# Editing a minibinder against a Lacticaseibacillus DUF2087 domain-containing protein

Target sequence: MTDLHDLLFDSSKHNTLTATQQALLAAFARGDSDAQIAAATAVTPSTVRHQRYTFRQKAAQAELYLAQYHAAFGEGAQRLALPLAAQSLGITNADYEKELKRDVDYTAAPTLAHWPRQEKRRVCLIARMVQGFEPDVHYSRLAVQAKLRRWSPDDATLTRYLIDYGFLARTPDGRDYWRIF

Starting binder, 68 residues: MSLLERLLRSMEEFVRRHPEAREAYELYREALLRAARSPRATPETLEASAEQFFRVARIGVRRGRRRQ

Structure prediction before any mutation:
């Protein structure tokens, strides 16, 4: 679970929020009224309403841009940092990127071109596949099957690897699956 | 002693025997605590969450032996 404070004050170069914008977003999250926010930030309530609109517009623009990026580069999911479970197994981002180029077919929706024998390569591929699952969401066996059949008709093998390498968990009766991280 | 406490102790004991599993333990301990707080929590989901630690940790132990 990501703390709002950690998001607003993320130290990466990608965080372009100004101090004023950080304060406004924090106040909105608390549920403060426009009048309360205006008083606290020494602006008018009309200015606060405009800022709400501006943030909504920025959010809509970012959502569209992300969709455009994914469509242009052939990935449905963004290339997020390698899942923590894969990093604990000694997989680097360089390993991950190299393997995705080598063994995935991107001519349409991504599919496996080849299922490699080397463990490290397999871990890279399943680390990509697990990103089609939302963290802390629970899936039925059929839902897992549907998600993995996009990659390969042998979804049972992929499921086994996702479980065996710690990316997914399941109940023993096979009725409930979830992404660990 | 609760199931959660037993699972955490089991994971910690494994790390005492295999210190190289510390990084995996820190990650999967957080995952287990989240599973315990979930409205979907059952004994089976907690056991399954803890088992994923052991799967990953055993891989790391095998790799550590080979590097020796």
């Amino acid at each position: 679970m990501t703390d709002l404070h950690d998001l607003l004050f993320d130290s990466s170069k990608h965080n372009t929020l100004t101090a004023t914008q950080q304060a406004l977003l924090a106040a909105f999250a608390r549920g403060d009224s426009d009048a309360q926010i205006a008083a606290a930030t020494a602006v008018t309530p009309s200015t606060v309403r405009h800022q709400r609109y501006t943030f909504r517009q920025k959010a809509a623009q970012a959502e569209l841009y992300l969709a455009q990026y994914h469509a242009a580069f052939g990935e449905g999911a963004q290339r997020l940092a390698l899942p923590l479970a894969a990093q604990s197994l000694g997989i680097t981002n360089a390993d991950y990127e190299k393997e995705l180029k080598r063994d995935v077919d991107y001519t349409a929706a991504p599919t496996l071109a080849h299922w490699p024998r080397q463990e490290k390569r397999r871990v890279c591929l399943i680390a990509r596949m697990v990103q089609g699952f939302e963290p802390d969401v629970h899936y039925s066996r059929l839902a897992v099957q549907a998600k993995l059949r996009r990659w390969s008709p042998d979804d049972a093998t992929l499921t086994r690897y996702l479980i065996d390498y710690g990316f997914l968990a399941r109940t023993p009766d096979g009725r409930d699956y979830w992404r660990i991280f | 002693m609760s199931l959660l406490e037993r699972l955490l102790r089991s994971m910690e004991e494994f790390v005492r025997r295999h210190p190289e599993a510390r990084e995996a333990y820190e990650l999967y301990r957080e995952a287990l605590l989240r599973a315990a707080r979930s409205p979907r929590a059952t004994p089976e989901t907690l056991e399954a969450s803890a088992e994923q630690f052991f799967r990953v940790a055993r891989i790391g132990v095998r790799r550590g032996r080979r590097r020796q």

All structures and binding effects described here are computed, and none has been measured.

## 1. p.Glu23Phe

The p.Glu23Phe edit is predicted to be a neutral change. Glu23, in the binder's second helix, has no steady contact with the target, whereas the phenylalanine rests against target Gln87. Binder Ala31 also picks up target Phe181. A ring laid against a polar side chain may bury too little to matter, and the starting design remains the parent.

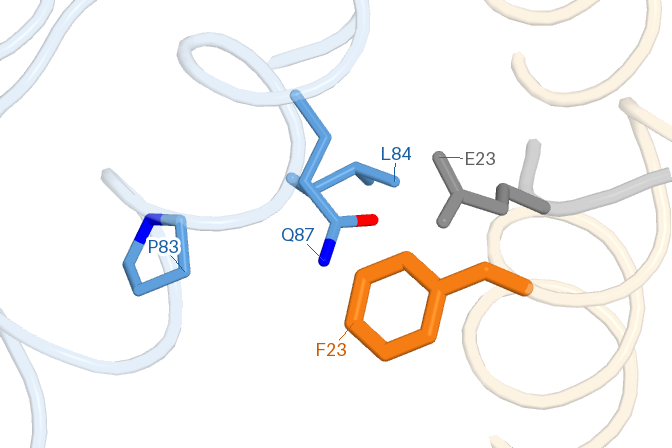
Close-up of p.Glu23Phe with target Pro83, Leu84 and Gln87, showing the old side chain in gray, the new one in orange and target residues in blue. Dashes in these pictures mark polar contacts in a single prediction; the text goes by what most predictions agree on, which may be fewer bonds.

## 2. p.Gln52Ala

The p.Gln52Ala variant is modelled as a worse binder than the parent. From the binder's third helix, Gln52 hydrogen-bonds to the backbone of target Ile163 and Leu168 and lies against Gly166, Leu168, Ala169 and Ile180. Alanine keeps only Ile180. Binder Leu27 and Ala31 gain contacts with target Ser88 and Phe181, respectively, but these apparently cannot replace an amide that both fills the space and satisfies backbone groups. The edit is dropped.

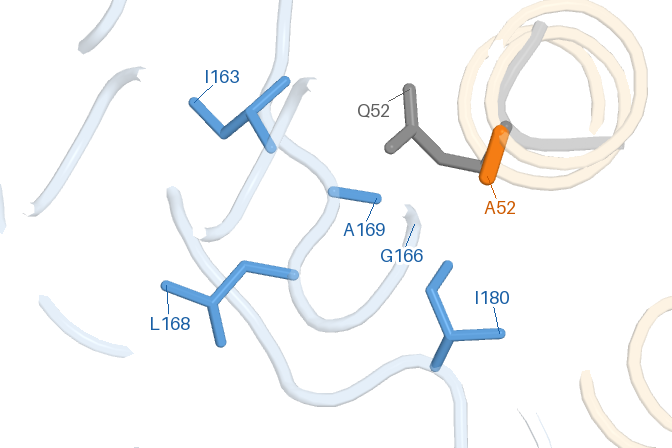
The p.Gln52Ala site with target Ile163, Gly166, Leu168, Ala169 and Ile180.

## 3. p.Glu44His

With p.Glu44His, predicted binding is far looser than the parent's. Glu44, early in the third helix, touches target Pro172, and so does histidine, so the contacts do not explain the loss. One possibility is that the negative charge helps stabilize the start of the helix. Glutamate stays.

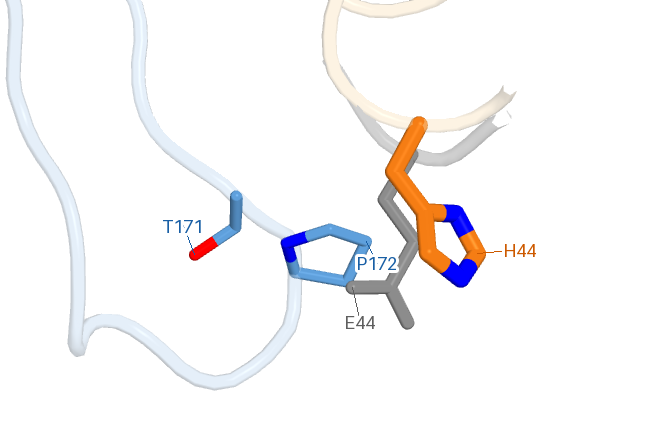
The p.Glu44His site beside target Thr171 and Pro172.

## 4. p.Thr45Ser/p.Ser49Ile/p.Gln52Ala

Putting p.Thr45Ser/p.Ser49Ile/p.Gln52Ala in the binder gives a much poorer predicted binder. All three positions lie along the third helix. In the parent, Thr45 leans on target Trp178, Ser49 grazes Trp178 and Ile180, and Gln52 bonds to the target backbone. The variant cannot be placed reliably, so there are no new contacts to read. Removing Gln52 was already costly alone, but the shares of this larger loss cannot be separated. None of the edits is kept.

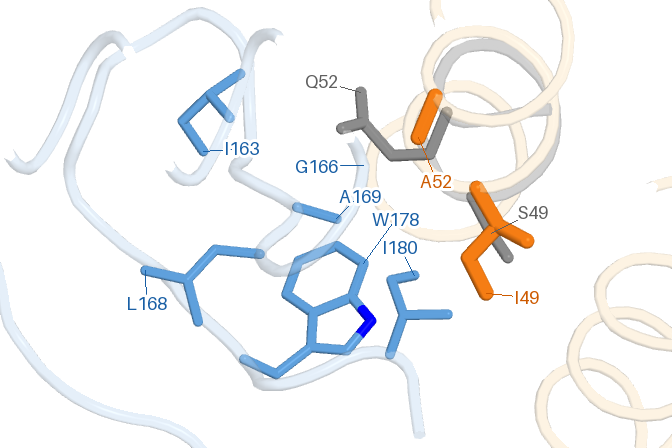
The p.Gln52Ala and p.Ser49Ile edits laid onto the parent's pose, with target Ile163, Gly166, Leu168, Ala169, Trp178 and Ile180.

## 5. p.Thr45Leu

The complex bearing p.Thr45Leu is expected to be much looser than the parent's. Binder Thr45 sits against Trp178 on a target strand, and with leucine no dependable binding geometry emerges. Leucine ordinarily suits both a helix and an aromatic neighbor, so I suspect that there is too little room here for the longer side chain. Threonine is retained.

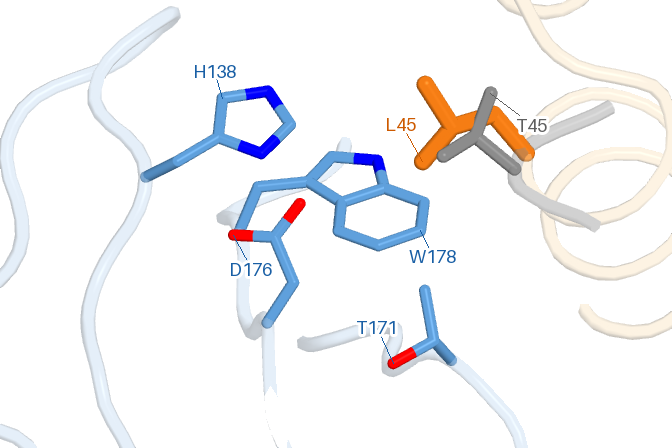
The p.Thr45Leu site with target His138, Thr171, Asp176 and Trp178.

## 6. p.Gly60Leu

Within the binder, p.Gly60Leu increases the predicted affinity. Gly60, in the third helix, makes no lasting target contact, while leucine reaches target Leu89, already a partner of binder Val56 and Ile59. Binder Leu27 also gains target Ser88, and Ala31 gains Phe181. The leucine plausibly completes a small hydrophobic cluster, and replacing glycine should steady the helix as well. This candidate becomes the parent.

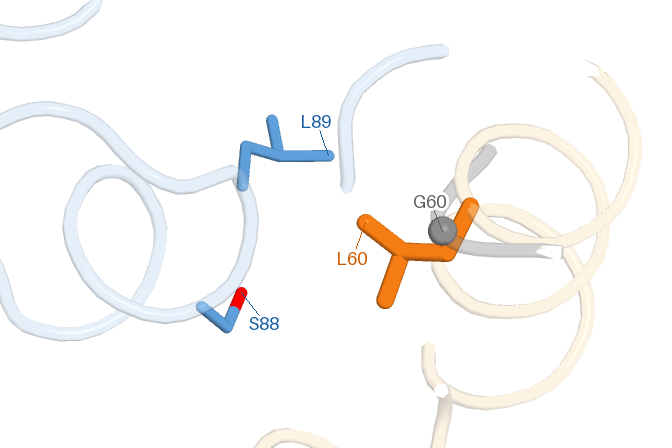
The p.Gly60Leu site next to target Ser88 and Leu89.

## 7. p.Ala31Phe

The p.Ala31Phe edit is predicted to be a major setback. In the parent, the methyl group of Ala31 on the second helix meets Phe181, the target's last residue. Pairing aromatic rings can be favorable, but this variant has no trustworthy docked arrangement. Where a methyl already reaches the target, a whole ring probably does not fit. Alanine stays.

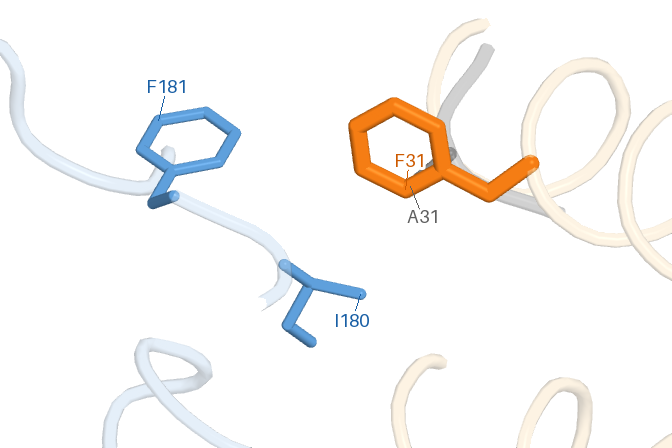
The p.Ala31Phe site with target Ile180 and Phe181.

## 8. p.Ala31Leu/p.Arg40Leu/p.Val56Ile

The p.Ala31Leu/p.Arg40Leu/p.Val56Ile variant is modelled as a far worse binder than the parent. Before editing, binder Ala31 touches target Phe181, Arg40 in the loop between the second and third helices touches target His138, and Val56 touches target Leu89. Afterward the binder's placement is too uncertain to interpret. Crowding at position 31 would agree with the phenylalanine result, though either other edit could contribute. The set is discarded.

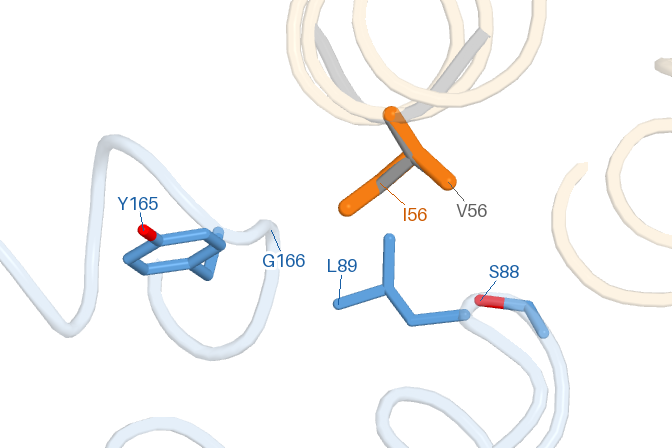
The p.Val56Ile edit laid onto the parent's pose, with target Ser88, Leu89, Tyr165 and Gly166.

## 9. p.Arg40Pro

With p.Arg40Pro, predicted binding is on par with the parent's. Proline preserves the contact that binder Arg40 makes with target His138. This suggests that the contact needs neither a positive charge nor a long side chain, and that the loop tolerates proline's restricted backbone. The parent is unchanged.

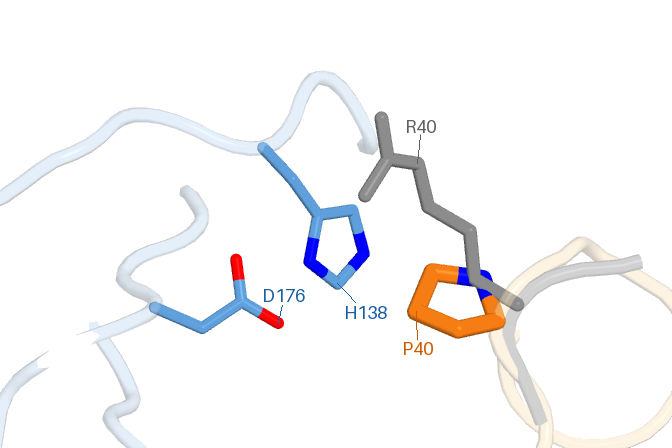
The p.Arg40Pro site with target His138 and Asp176.

## 10. p.Ser49His

Putting p.Ser49His in the binder gives a better predicted binder. Ser49 only brushes target Trp178 and Ile180. Histidine lies against both and hydrogen-bonds to Trp178, while binder Glu44 gains a contact with target Thr171. The imidazole seems well matched to this spot, offering a flat surface to the nonpolar side chains along with a polar nitrogen. The edit joins Leu60 in the new parent.

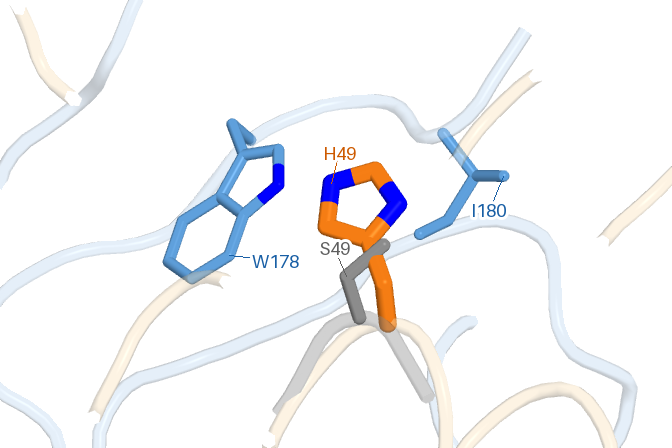
The p.Ser49His site with target Trp178 and Ile180.

## 11. p.Glu23Phe

The complex bearing p.Glu23Phe, now on the parent with His49 and Leu60, is expected to be much looser. Binder Glu23 still has no stable target partner, and the ring touches target Gln87 and Ser88. Those contacts do not account for the drop. The same edit was neutral in the starting design, so tolerance in one background need not carry over to another. Glutamate stays.

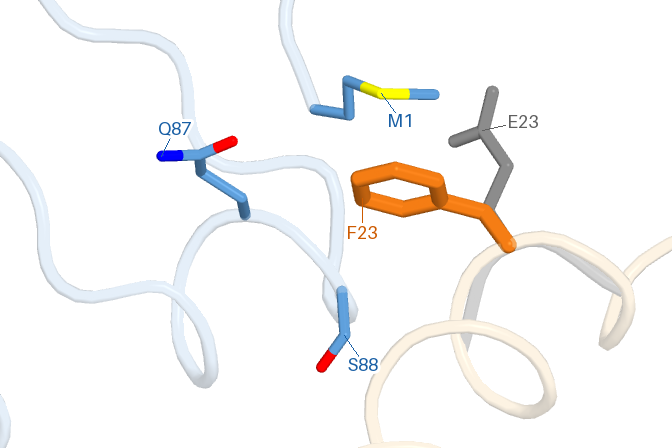
The p.Glu23Phe site with target Met1, Gln87 and Ser88.

## 12. p.His49Phe

Within the binder, p.His49Phe sharply decreases the predicted affinity. Phenylalanine keeps a flat ring but is somewhat larger and cannot make the hydrogen bond from binder His49 to target Trp178. The model no longer settles on a credible complex. Aromatic character alone appears insufficient, and the edit is not kept.

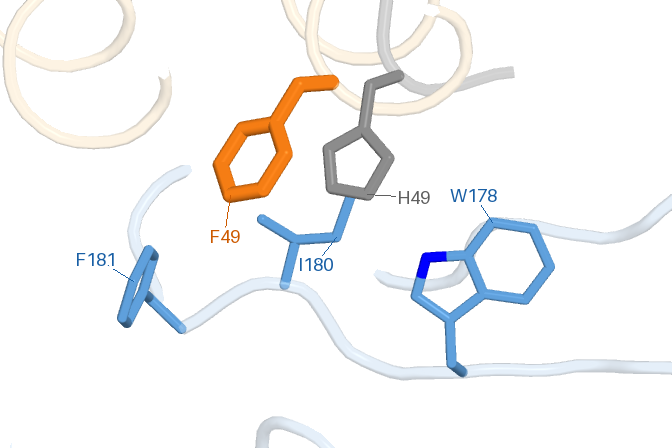
The p.His49Phe site with target Trp178, Ile180 and Phe181.

## 13. p.His49Val

The p.His49Val edit is predicted to be a severe setback. Valine still touches target Ile180 but gives up both the packing and the hydrogen bond with Trp178. Binder Tyr28 also loses target Ile180, and Glu44 loses Thr171. Taken with serine and phenylalanine, this suggests that position 49 does best with polarity and reach together. Histidine is retained.

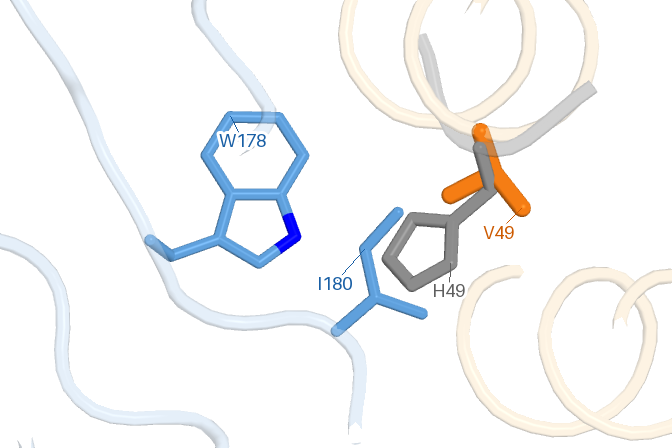
The p.His49Val site with target Trp178 and Ile180.

## 14. p.Arg55Lys

The p.Arg55Lys variant is modelled as a worse binder than the parent. Arg55, on the binder's third helix, lies along target Ile163 and Asp164 and forms a salt bridge with the aspartate. Lysine makes only glancing contact with them. Elsewhere, binder Tyr28 and Arg34 gain target Gly166 and Gln78, respectively, while Leu27 loses Ser88. Since the charge is conserved, the length and broad guanidinium group of arginine are probably what count. Arginine stays.

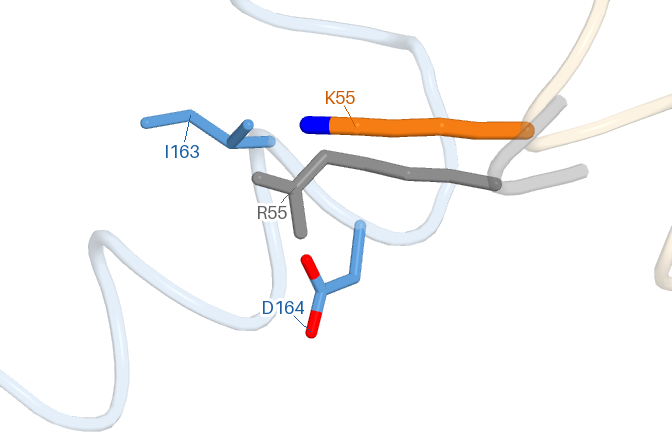
The p.Arg55Lys site with target Ile163 and Asp164.

## 15. p.Tyr28His/p.Gln52Ala/p.Val56Ser

With p.Tyr28His/p.Gln52Ala/p.Val56Ser, predicted binding is tighter than the parent's. On the second helix, Tyr28 had hydrogen-bonded to the backbone of target Gly166 and touched Ile180 and Phe181; histidine keeps only Phe181. Binder Ala52 gives up the glutamine's backbone bonds but sits against target Gly166 and Ile180. Binder Ser56 trades valine's contact with target Leu89 for a hydrogen bond to the Tyr165 backbone. New hydrogen bonds also link binder Glu23 to target Gln87 and binder Arg34 to the backbone of target Phe181.

The p.Gln52Ala edit was unfavorable alone in the starting design, so its surroundings seem to matter. Perhaps three smaller side chains let the helices settle differently around target Tyr165 and Gly166, with serine supplying a replacement backbone bond. No single edit can take the credit, and all three pass into the new parent.

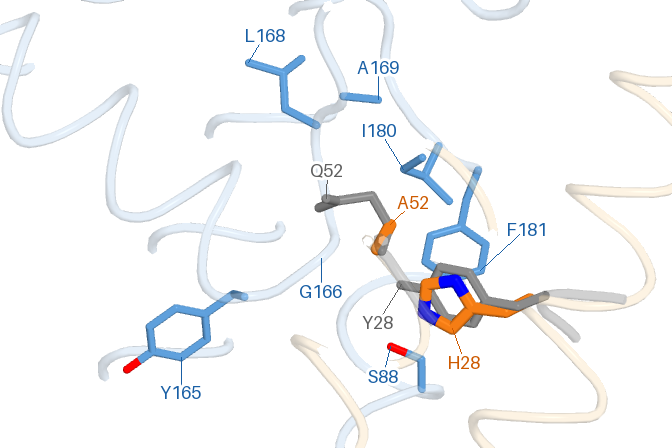
The p.Gln52Ala and p.Tyr28His sites with target Ser88, Tyr165, Gly166, Leu168, Ala169, Ile180 and Phe181.

## 16. p.Leu27Met

Putting p.Leu27Met in the binder leaves predicted binding about where it was. Leu27, on the second helix, contacts target Gln87, Ser88 and Phe181. The flexible methionine keeps these and adds Leu84, but binder Arg34 loses its bond to the backbone of target Phe181. Gain and loss may cancel, and the parent keeps leucine.

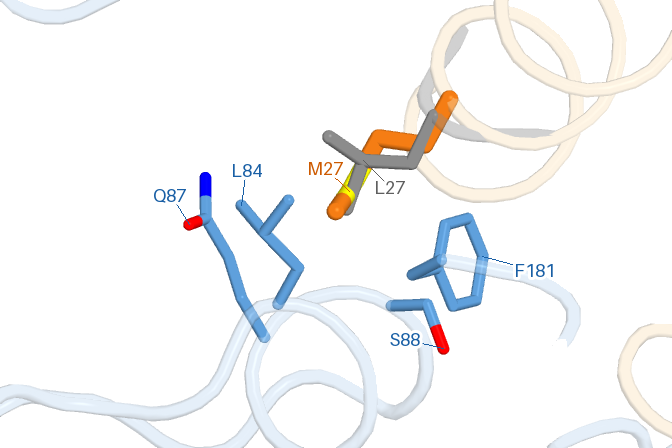
The p.Leu27Met site with target Leu84, Gln87, Ser88 and Phe181.

## 17. p.Ala24Gly/p.Leu60Phe/p.Arg63Lys

The complex bearing p.Ala24Gly/p.Leu60Phe/p.Arg63Lys is expected to be far looser than the parent's. Binder Ala24 had just skimmed target Ser88, and the glycine bonds through its backbone to target Gln87. Binder Phe60 meets target Leu84 in place of Leu89. Binder Lys63 keeps the salt bridge to target Glu119 but lacks arginine's hydrogen bond to the Leu89 backbone.

The whole binder shifts. Its Ala21 meets target Leu84, and its His28 touches Pro83 and bonds to the Leu84 backbone, while Glu23 loses target Gln87 and Leu27 loses Gln87 and Ser88. The new seating seems a poor exchange, although this candidate cannot tell us which edit drives it. None is carried forward.

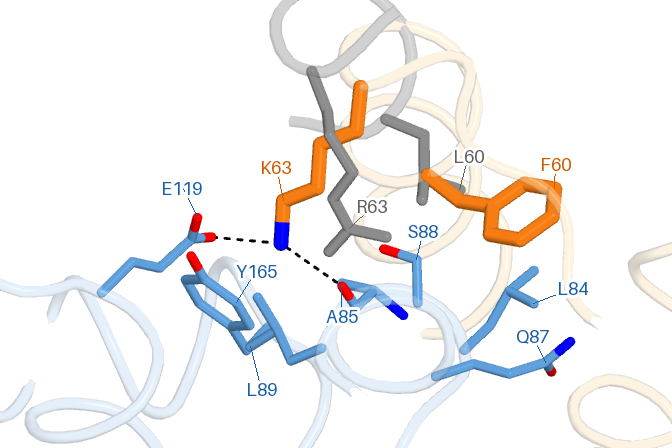
The p.Arg63Lys and p.Leu60Phe sites with target Leu84, Ala85, Gln87, Ser88, Leu89, Glu119 and Tyr165.

## 18. p.Leu60Phe

Within the binder, p.Leu60Phe alone greatly decreases the predicted affinity. The ring leaves target Leu89 for Leu84 and Ser88, and the binder again moves. Its Phe14, Ala21 and Ala24 gather around target Leu84, while Glu23 and Leu27 lose the same partners as before. This edit is therefore enough to produce a similar shift and a large loss. Leucine probably fills a space that glycine leaves empty and phenylalanine overfills, and it is retained.

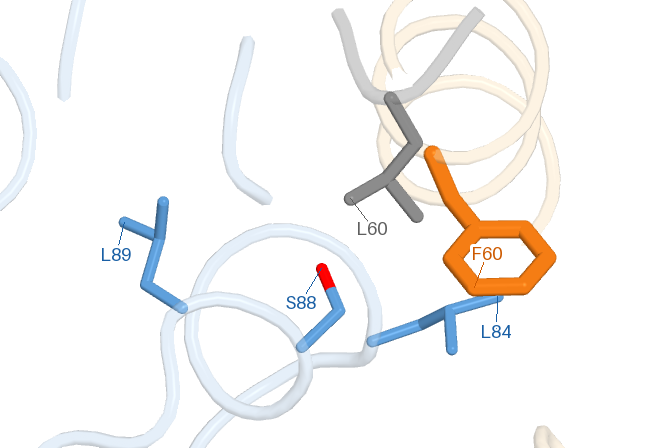
The p.Leu60Phe site with target Leu84, Ser88 and Leu89.

## The best design

Candidate 15 is the best overall, differing from the start by p.Tyr28His/p.Ser49His/p.Gln52Ala/p.Val56Ser/p.Gly60Leu. It is predicted to bind far better than the starting design, and its interface is modelled with confidence.

Final binder: MSLLERLLRSMEEFVRRHPEAREAYELHREALLRAARSPRATPETLEAHAEAFFRSARILVRRGRRRQ

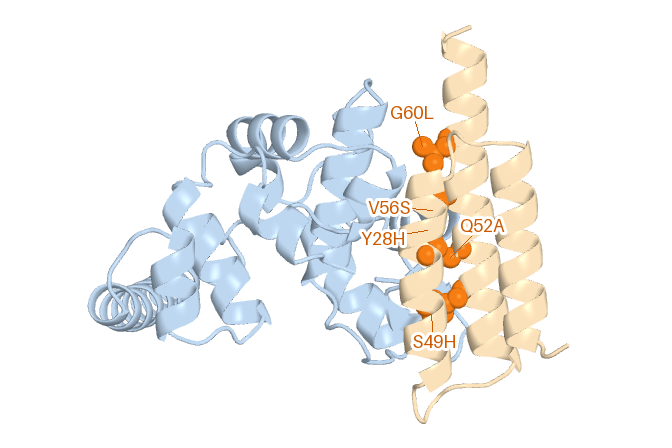
The whole final complex, with the target in pale blue, the binder in pale orange and side chains that differ from the start as orange spheres.

## What the predictions favor against this target

Along the binder's third helix, the predictions favor histidine at 49 to cover target Trp178 and Ile180 and hydrogen-bond to the tryptophan, with compact Thr45 and Ala48 alongside. Target Leu89 suits aliphatic partners, Ile59 and Leu60. Arginine is preferred at 55 for target Asp164, and Arg63 links target Glu119 with the Leu89 backbone, though it was never edited alone. The target backbone from Ile163 to Leu168 offers hydrogen bonds, taken up either by binder Tyr28 and Gln52 or by Ser56 in the favored combination with His28 and Ala52.

On the second helix, target Phe181 is met by small Ala31, by His28, by leucine or methionine at 27, and at its backbone by Arg34. Glu23 supplies a polar partner for target Gln87. Loop position 40 accepts arginine or proline.

The predictions disfavor phenylalanine at binder positions 31, 49 and 60, and at 23 once His49 and Leu60 are present. They also disfavor histidine at 44, leucine at 45, valine at 49, lysine at 55, and trimming Gln52 alone in the starting design. Added bulk is favored where a small residue falls short of the target, as at 49 and 60, and then only with a side chain of matching size and polarity.